Q: What surface of the target does this binder cover?

A: The target is a helix-turn-helix transcriptional regulator from a Saprospiraceae bacterium. The binder, a nanobody, covers a patch of helices and neighbouring loops where hydrophobic and charged side chains mix. All structures and binding effects here are computed predictions, not measurements.

Q: The target sequence is: MNLDTISTREKQVLYLLANEYRTDEIADKLFISPHTVISHRRHLLEKLNVRNTAGMVRVAFECGLLRIPVFARDPYS

The starting nanobody is: QVQLQESGGGLVQAGGSLRLSCAASGSISSSYDMTWYRQAPGKQREWVATMLWFDLAEYASSVEGRFTLSRDNAKNTVYLQMNSLKPEDTAVYYCNLTQGSAEYWGQGTQVTVSS

The two are predicted to dock like this:
Amino acid sequence: MNLDTISTREKQVLYLLANEYRTDEIADKLFISPHTVISHRRHLLEKLNVRNTAGMVRVAFECGLLRIPVFARDPYS
Amino acid sequence: QVQLQESGGGLVQAGGSLRLSCAASGSISSSYDMTWYRQAPGKQREWVATMLWFDLAEYASSVEGRFTLSRDNAKNTVYLQMNSLKPEDTAVYYCNLTQGSAEYWGQGTQVTVSS
């Protein structure tokens, strides 16, 4: 798998899918059409060679595209 | 080794604006995340906003719509534009950089918002 073929926009879509955002929510957040989100998702499935979102997320963590976030809350409270 | 230099803090009246900068120097990778935290006296440090390495910004609900992150990759600098400031935004603001498993902190910059 070649991470260089995954665009910045595709990385953003993957991150938002992994955080349970729906297609319409991703479209609103990124200021693109829902159709464009669906196209990015399809390209991600092809580029990552997976069959669904669960596979997409698994491979993204395996290759370091996604990391377990440490920023969502104060890490030292 | 990475060093972070914060700047842009100061005293401003409520409703005003400030722009904070966090400039990174040293061994900077192409895939770093940059995060702002803040800490008011007597309070726990709280997350403010993060610029992810693939150019997606996330914000705490208390600042969303008022604060905006941007990044200048040529200068390895992330900016926090703070608009519509409130006295509740008064705190020391710290920048944090993560790349791989490494984490780095700045010294902090004071922001004071008077009523």

Numbering runs sequentially along each chain, without an antibody scheme. Do the binder swaps T to D at position 50 and L to I at position 52 weaken binding?

A: Yes, predicted binding is far weaker. In the parent sequence, CDR2 residue L52 rests against target Y15, while binder T50 has no lasting contact. The mutant has no reliable pose, and neither swap can be blamed alone.

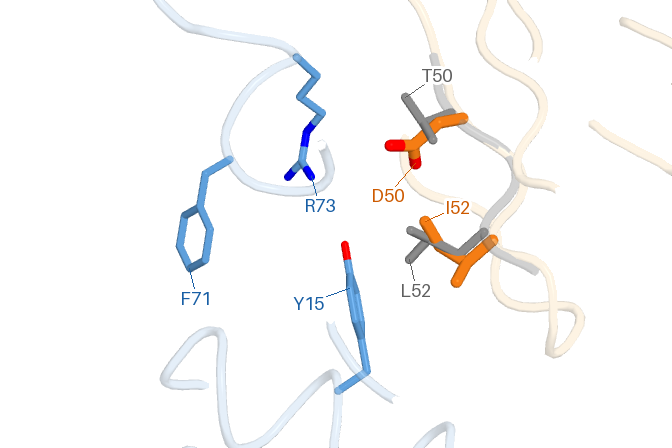
Binder swaps T to D at 50 and L to I at 52, with old side chains gray, new ones orange, and target Y15, F71 and R73 blue. These views use one predicted model apiece and draw its polar contacts as dashes; the text counts only contacts that most of the models share.

Q: Is T to N at position 50, with F to W at position 54, predicted to strengthen or weaken binding?

A: To weaken it greatly. Binder F54 lies against target K11, Q12 and Y15, and the mutant cannot be placed with confidence. Tryptophan may be too bulky there, though position 50 could also matter.

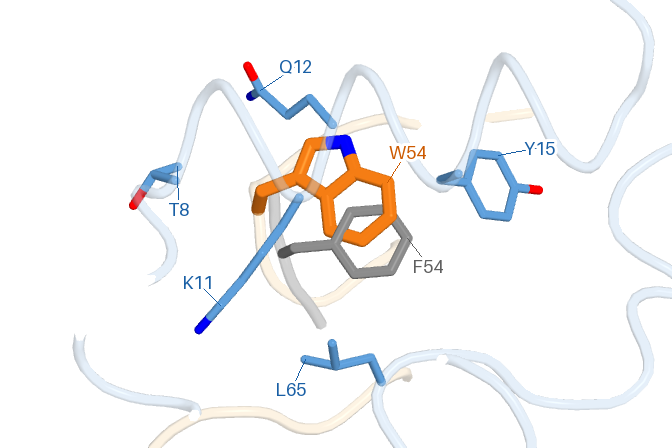
Binder F to W at 54, beside target K11, Q12, Y15 and L65.

Q: Would you expect S to N at position 31 and L to Y at position 56 to help the binder engage?

A: Yes, they should help, and this mutant becomes the parent sequence. In CDR1, S31 only grazes target R67, whereas N31 hydrogen-bonds to it through the backbone. In CDR2, the larger Y56 keeps leucine's contacts with target Y15 and L16 and also reaches L30. Either swap could contribute.

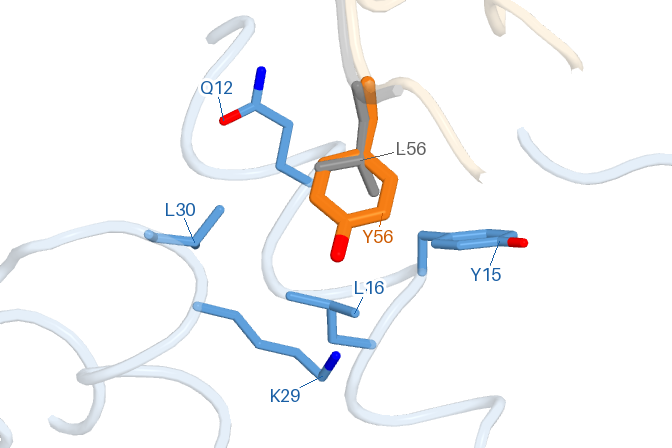
Binder L to Y at 56, beside target Y15, L16 and L30.

Q: Is E to D at position 58 expected to increase affinity?

A: Yes, an increase is expected, and the swap joins the parent sequence. Both acids touch and hydrogen-bond to target Y15. Elsewhere, binder W53 gains contact with target L3, and binder Y56 with target Q12. The shorter side chain may let CDR2 settle closer.

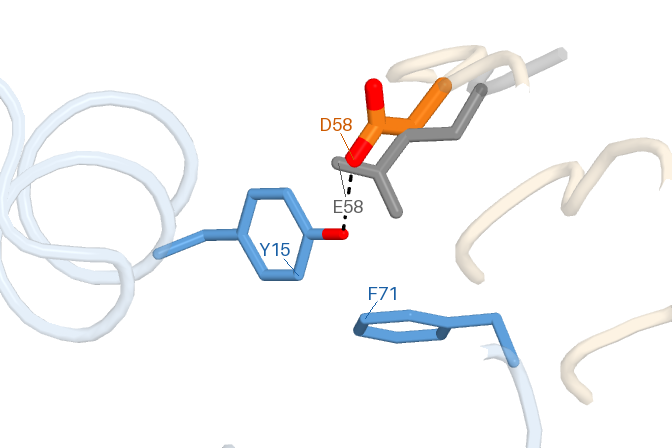
Binder E to D at 58, beside target Y15 and F71.

Q: What do N to F at position 31 and Y to K at position 32 do to affinity?

A: They reduce predicted affinity, so the parent sequence stays. Binder F31 keeps the backbone bond to target R67, but binder K32 loses tyrosine's faint contact with it. A positive charge near that arginine may be unfavorable, although the swaps are not separated.

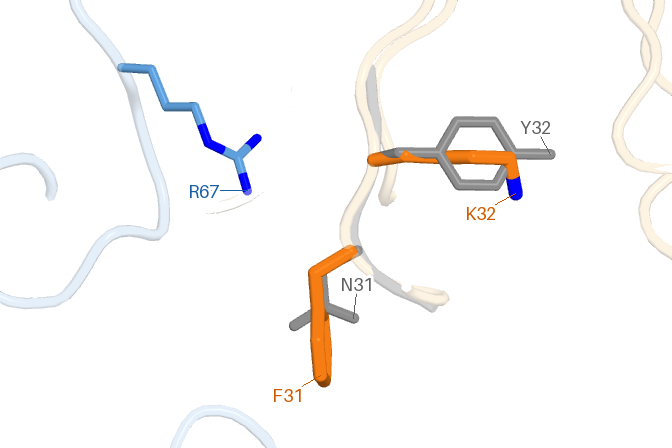
Binder N to F at 31 and Y to K at 32, beside target R67.

Q: Consider D to L at position 58. Does it raise, lower or preserve binding?

A: It lowers predicted binding sharply. Leucine still touches target Y15, but its side chain cannot hydrogen-bond, which probably explains much of the loss. Binder F54 also loses target L66, while binder W53 picks up target R67.

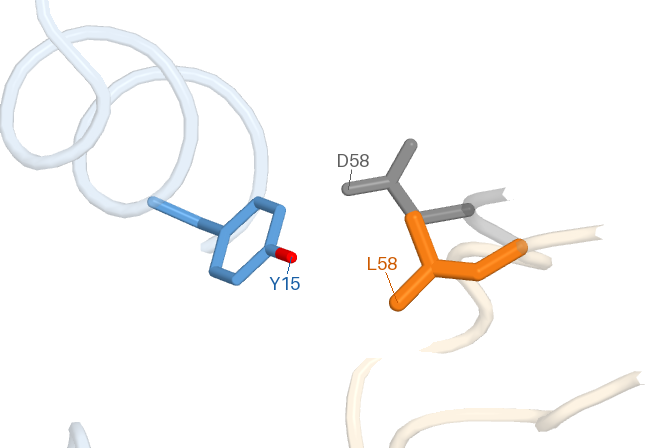
Binder D to L at 58, beside target Y15.

Q: Does D to S at position 55 weaken binding?

A: Yes, it is predicted to. Both residues make a backbone hydrogen bond to target Q12, so the contacts do not explain the difference. Aspartate's charge or its influence on loop shape might matter.

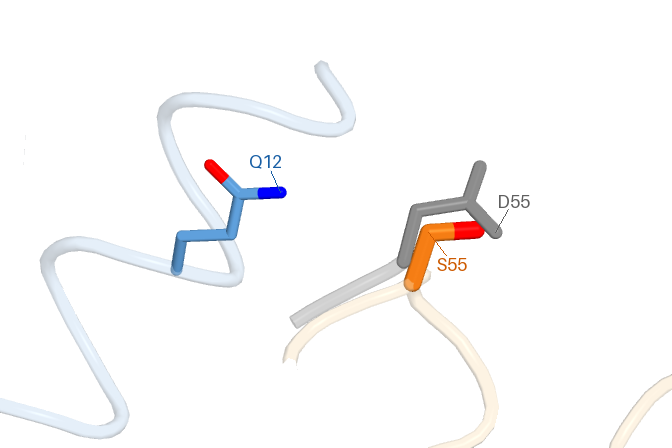
Binder D to S at 55, beside target Q12.

Q: Is Y to L at position 56 predicted to strengthen or weaken binding?

A: To weaken it. Leucine keeps target Q12, Y15 and L16 but falls short of L30. Binder F54 loses target L66, and a new hydrogen bond from binder D58 to target Y21 apparently cannot compensate. This reversal supports a benefit from tyrosine itself.

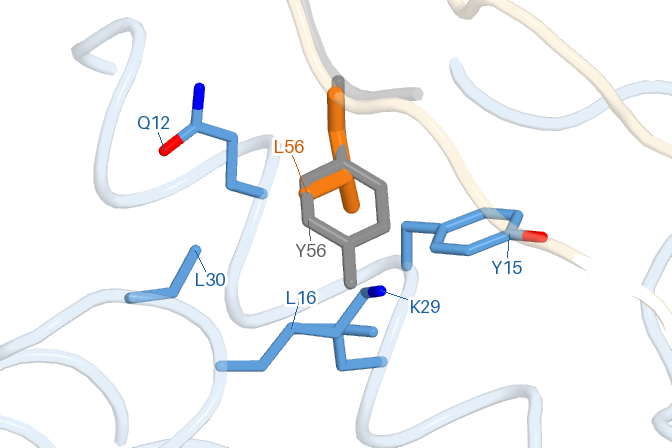
Binder Y to L at 56, beside target Q12, Y15, L16 and L30.

Q: Would you expect T to A at position 35 and F to W at position 54 to help engagement?

A: No, they should hinder it badly. Binder position 35 has no lasting contact either way. Binder W54 trades target L66 for L65, bonding to its backbone, and the pose shifts. New contacts include a salt bridge from binder D58 to target K29, but binder W53 loses target K11 and its bond to L65, and binder D55 its bond to target Q12. The larger ring may displace the loop.

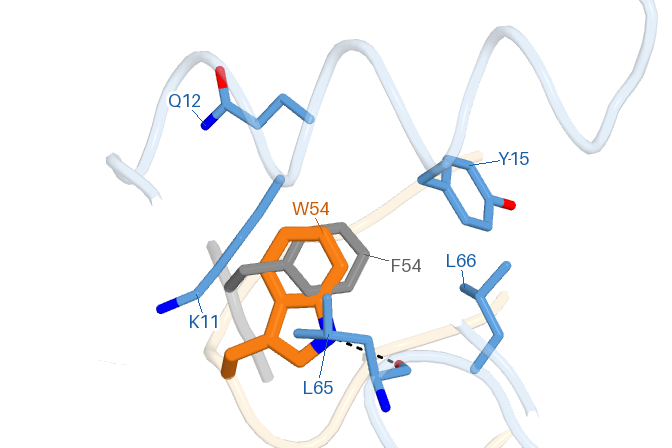
Binder F to W at 54, beside target K11, Q12, Y15, L65 and L66.

Q: Is D to W at position 33 expected to increase affinity?

A: No, a large decrease is expected. Binder D33, in CDR1, forms a salt bridge with target R67, which a bulky, neutral tryptophan cannot make. No dependable pose emerges, suggesting that the charge pair is an anchor.

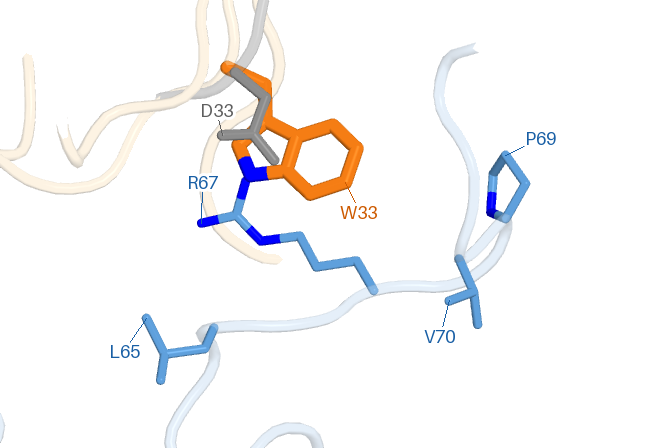
Binder D to W at 33, beside target L65, R67, P69 and V70.

Q: What does Y to A at position 56 do to affinity?

A: It greatly reduces predicted affinity. Tyrosine spans target Q12, Y15, L16 and L30, while the alanine mutant's placement is uncertain. The order of tyrosine, then leucine, then alanine suggests that covering this patch matters.

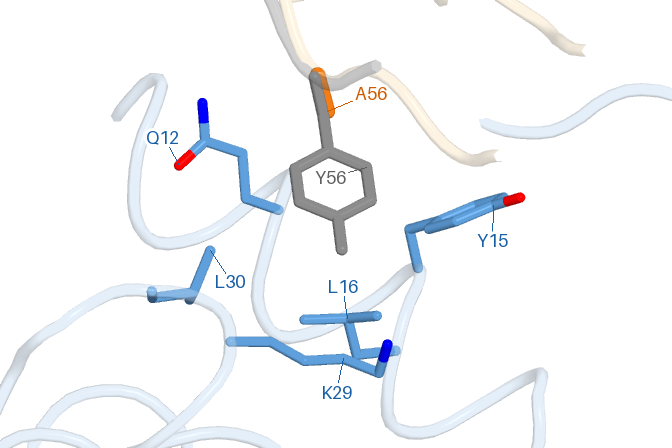
Binder Y to A at 56, laid onto the parent's pose beside target Q12, Y15, L16 and L30.

Q: Consider L to D at position 52 with F to G at position 54. Is binding raised, lowered or preserved?

A: Predicted binding is much lower. Both original side chains press against target Y15, and binder F54 also meets target K11, Q12 and L66. Adding a charge and deleting a ring probably dismantle this hydrophobic cluster, though there is no trustworthy pose to inspect.

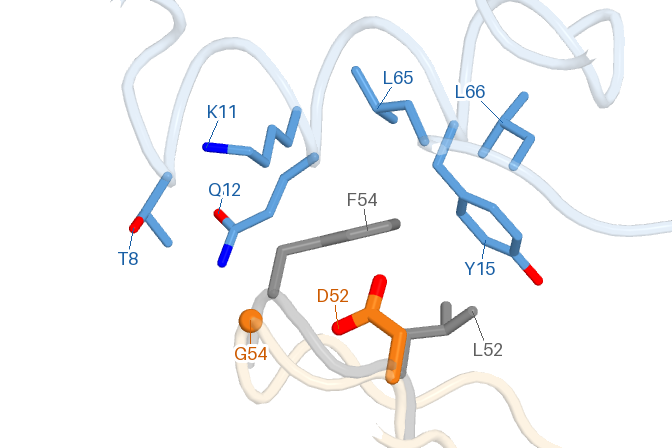
Binder L to D at 52 and F to G at 54, laid onto the parent's pose beside target K11, Q12, Y15 and L66.

Q: Does F to T at position 54 weaken binding?

A: Yes, modelled binding falls steeply, and the mutant finds no convincing pose. Small, polar threonine presumably cannot fill the space among target K11, Q12, Y15 and L66. This single swap points to binder F54 as important in itself.

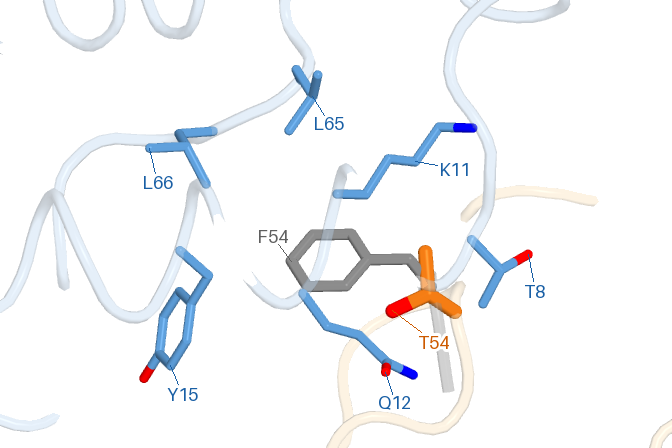
Binder F to T at 54, laid onto the parent's pose beside target K11, Q12, Y15 and L66.

Q: Is N to D at position 31, with F to L at position 54, predicted to strengthen or weaken binding?

A: To weaken it severely. In the parent sequence, N31 bonds to target R67 and F54 nestles beside target Y15, but the mutant's contacts are uncertain. Leucine may be a poor substitute for a flat ring, though the new aspartate could share responsibility.

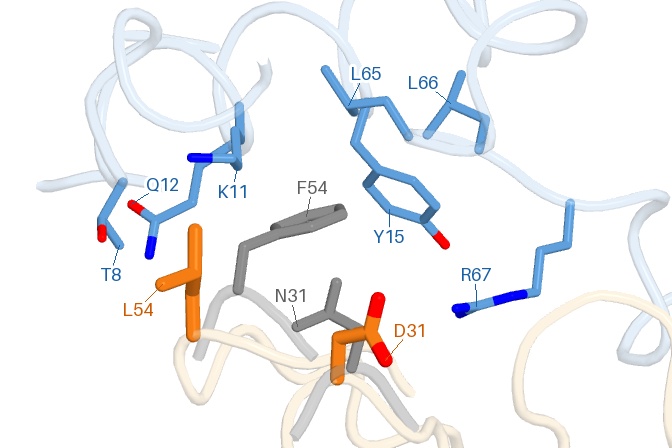
Binder N to D at 31 and F to L at 54, laid onto the parent's pose beside target K11, Q12, Y15 and R67.

Q: Would you expect Y to D at position 32 to help engagement?

A: No, it should hinder it greatly. Aspartate, like tyrosine, only brushes target R67 and forms no salt bridge. Binder Y56 loses target Q12, but the contacts hardly explain so large a drop.

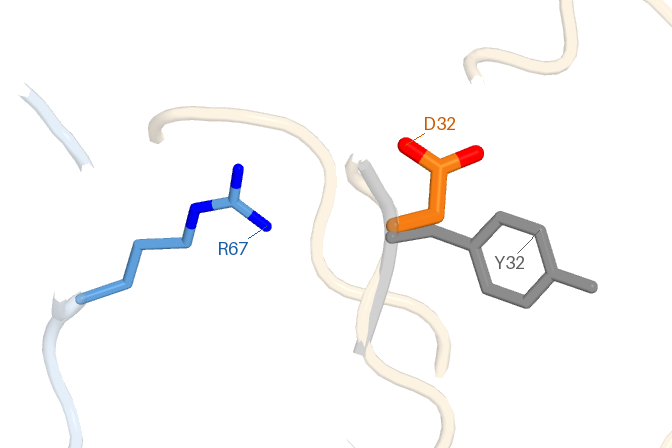
Binder Y to D at 32, beside target R67.

Q: Are L to Y at position 52 and W to F at position 53 expected to increase affinity?

A: No, a large decrease is expected, with no reliable pose. Binder W53 touches target L3, K11 and L65 and hydrogen-bonds to the L65 backbone, and phenylalanine lacks the ring NH for such a bond. Tyrosine might also crowd target Y15, where binder L52 fits.

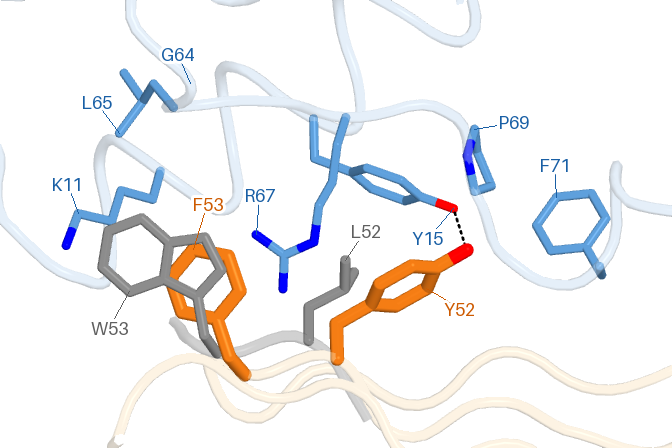
Binder L to Y at 52 and W to F at 53, beside target K11, Y15, L65 and R67.

Q: What does T to G at position 35 do to affinity?

A: It leaves predicted affinity about the same, and the parent sequence keeps threonine. Neither residue holds a target contact, and a new salt bridge from binder E64 to target K29 brings no clear gain. This tolerance hints that tryptophan at 54 is the costly swap in the mutant with alanine at 35.

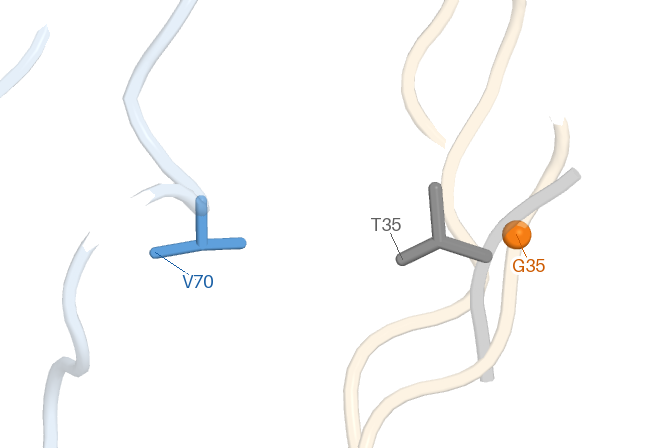
Binder T to G at 35, beside target V70.

Q: Consider L to V at position 52. Does it raise, lower or preserve binding?

A: It lowers predicted binding greatly. Valine still touches target Y15, but binder F54 and D55 lose their backbone bonds to target Q12, and F54 loses target L66. Contacts do appear from binder W53 to target R67 and binder E64 to target K29. Shorter and branched nearer the backbone, valine may unseat the loop.

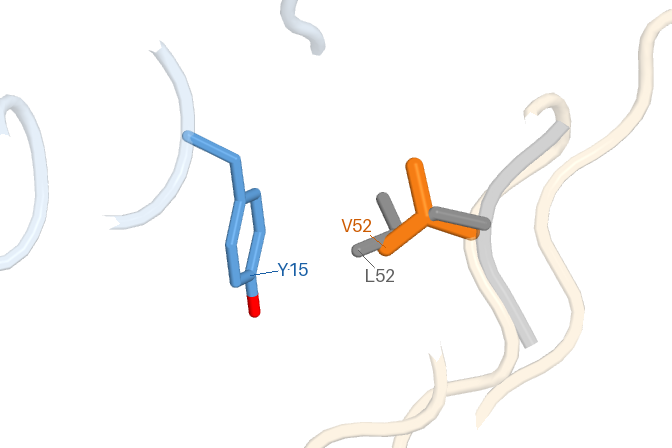
Binder L to V at 52, beside target Y15.

Q: Which design comes out best overall?

A: The one carrying S to N at position 31, L to Y at position 56 and E to D at position 58. It is predicted to bind far better than the start, with moderate confidence in its interface.

Its sequence is: QVQLQESGGGLVQAGGSLRLSCAASGSISSNYDMTWYRQAPGKQREWVATMLWFDYADYASSVEGRFTLSRDNAKNTVYLQMNSLKPEDTAVYYCNLTQGSAEYWGQGTQVTVSS

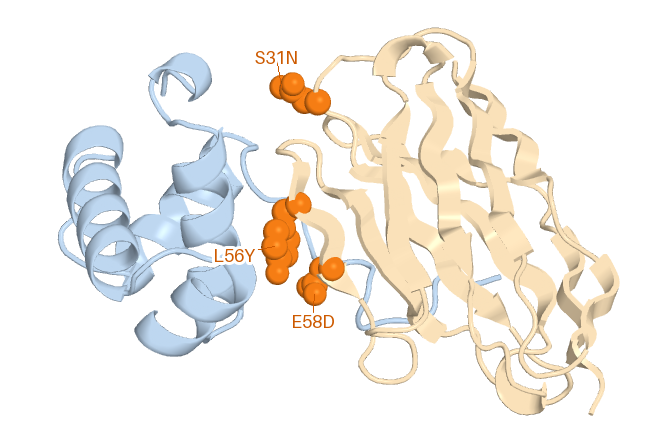
The final complex, with the target pale blue, the binder pale orange and side chains that differ from the start as orange spheres.

Q: What does this target want from a binder?

A: The predictions favor a closely fitted CDR2 around target Y15: leucine at binder position 52, phenylalanine at 54, a large aromatic at 56 that reaches target L30, and a short hydrogen-bonding acid at 58. They also favor keeping binder W53 against target L65, and aspartate at binder position 55.

In CDR1, the favored design holds target R67 with an acid at 33 and the backbone at 31, and retains tyrosine at 32. Binder framework residues Y37 and W47 cover target F71, though no swap tests them.

The predictions argue against shrinking the binder's side chains at 52, 54 or 56, replacing its acids at 33, 55 or 58 with neutral residues, or putting a charge at 32. Enlarging 52 or 54 also looks unfavorable, although that evidence comes only from paired swaps.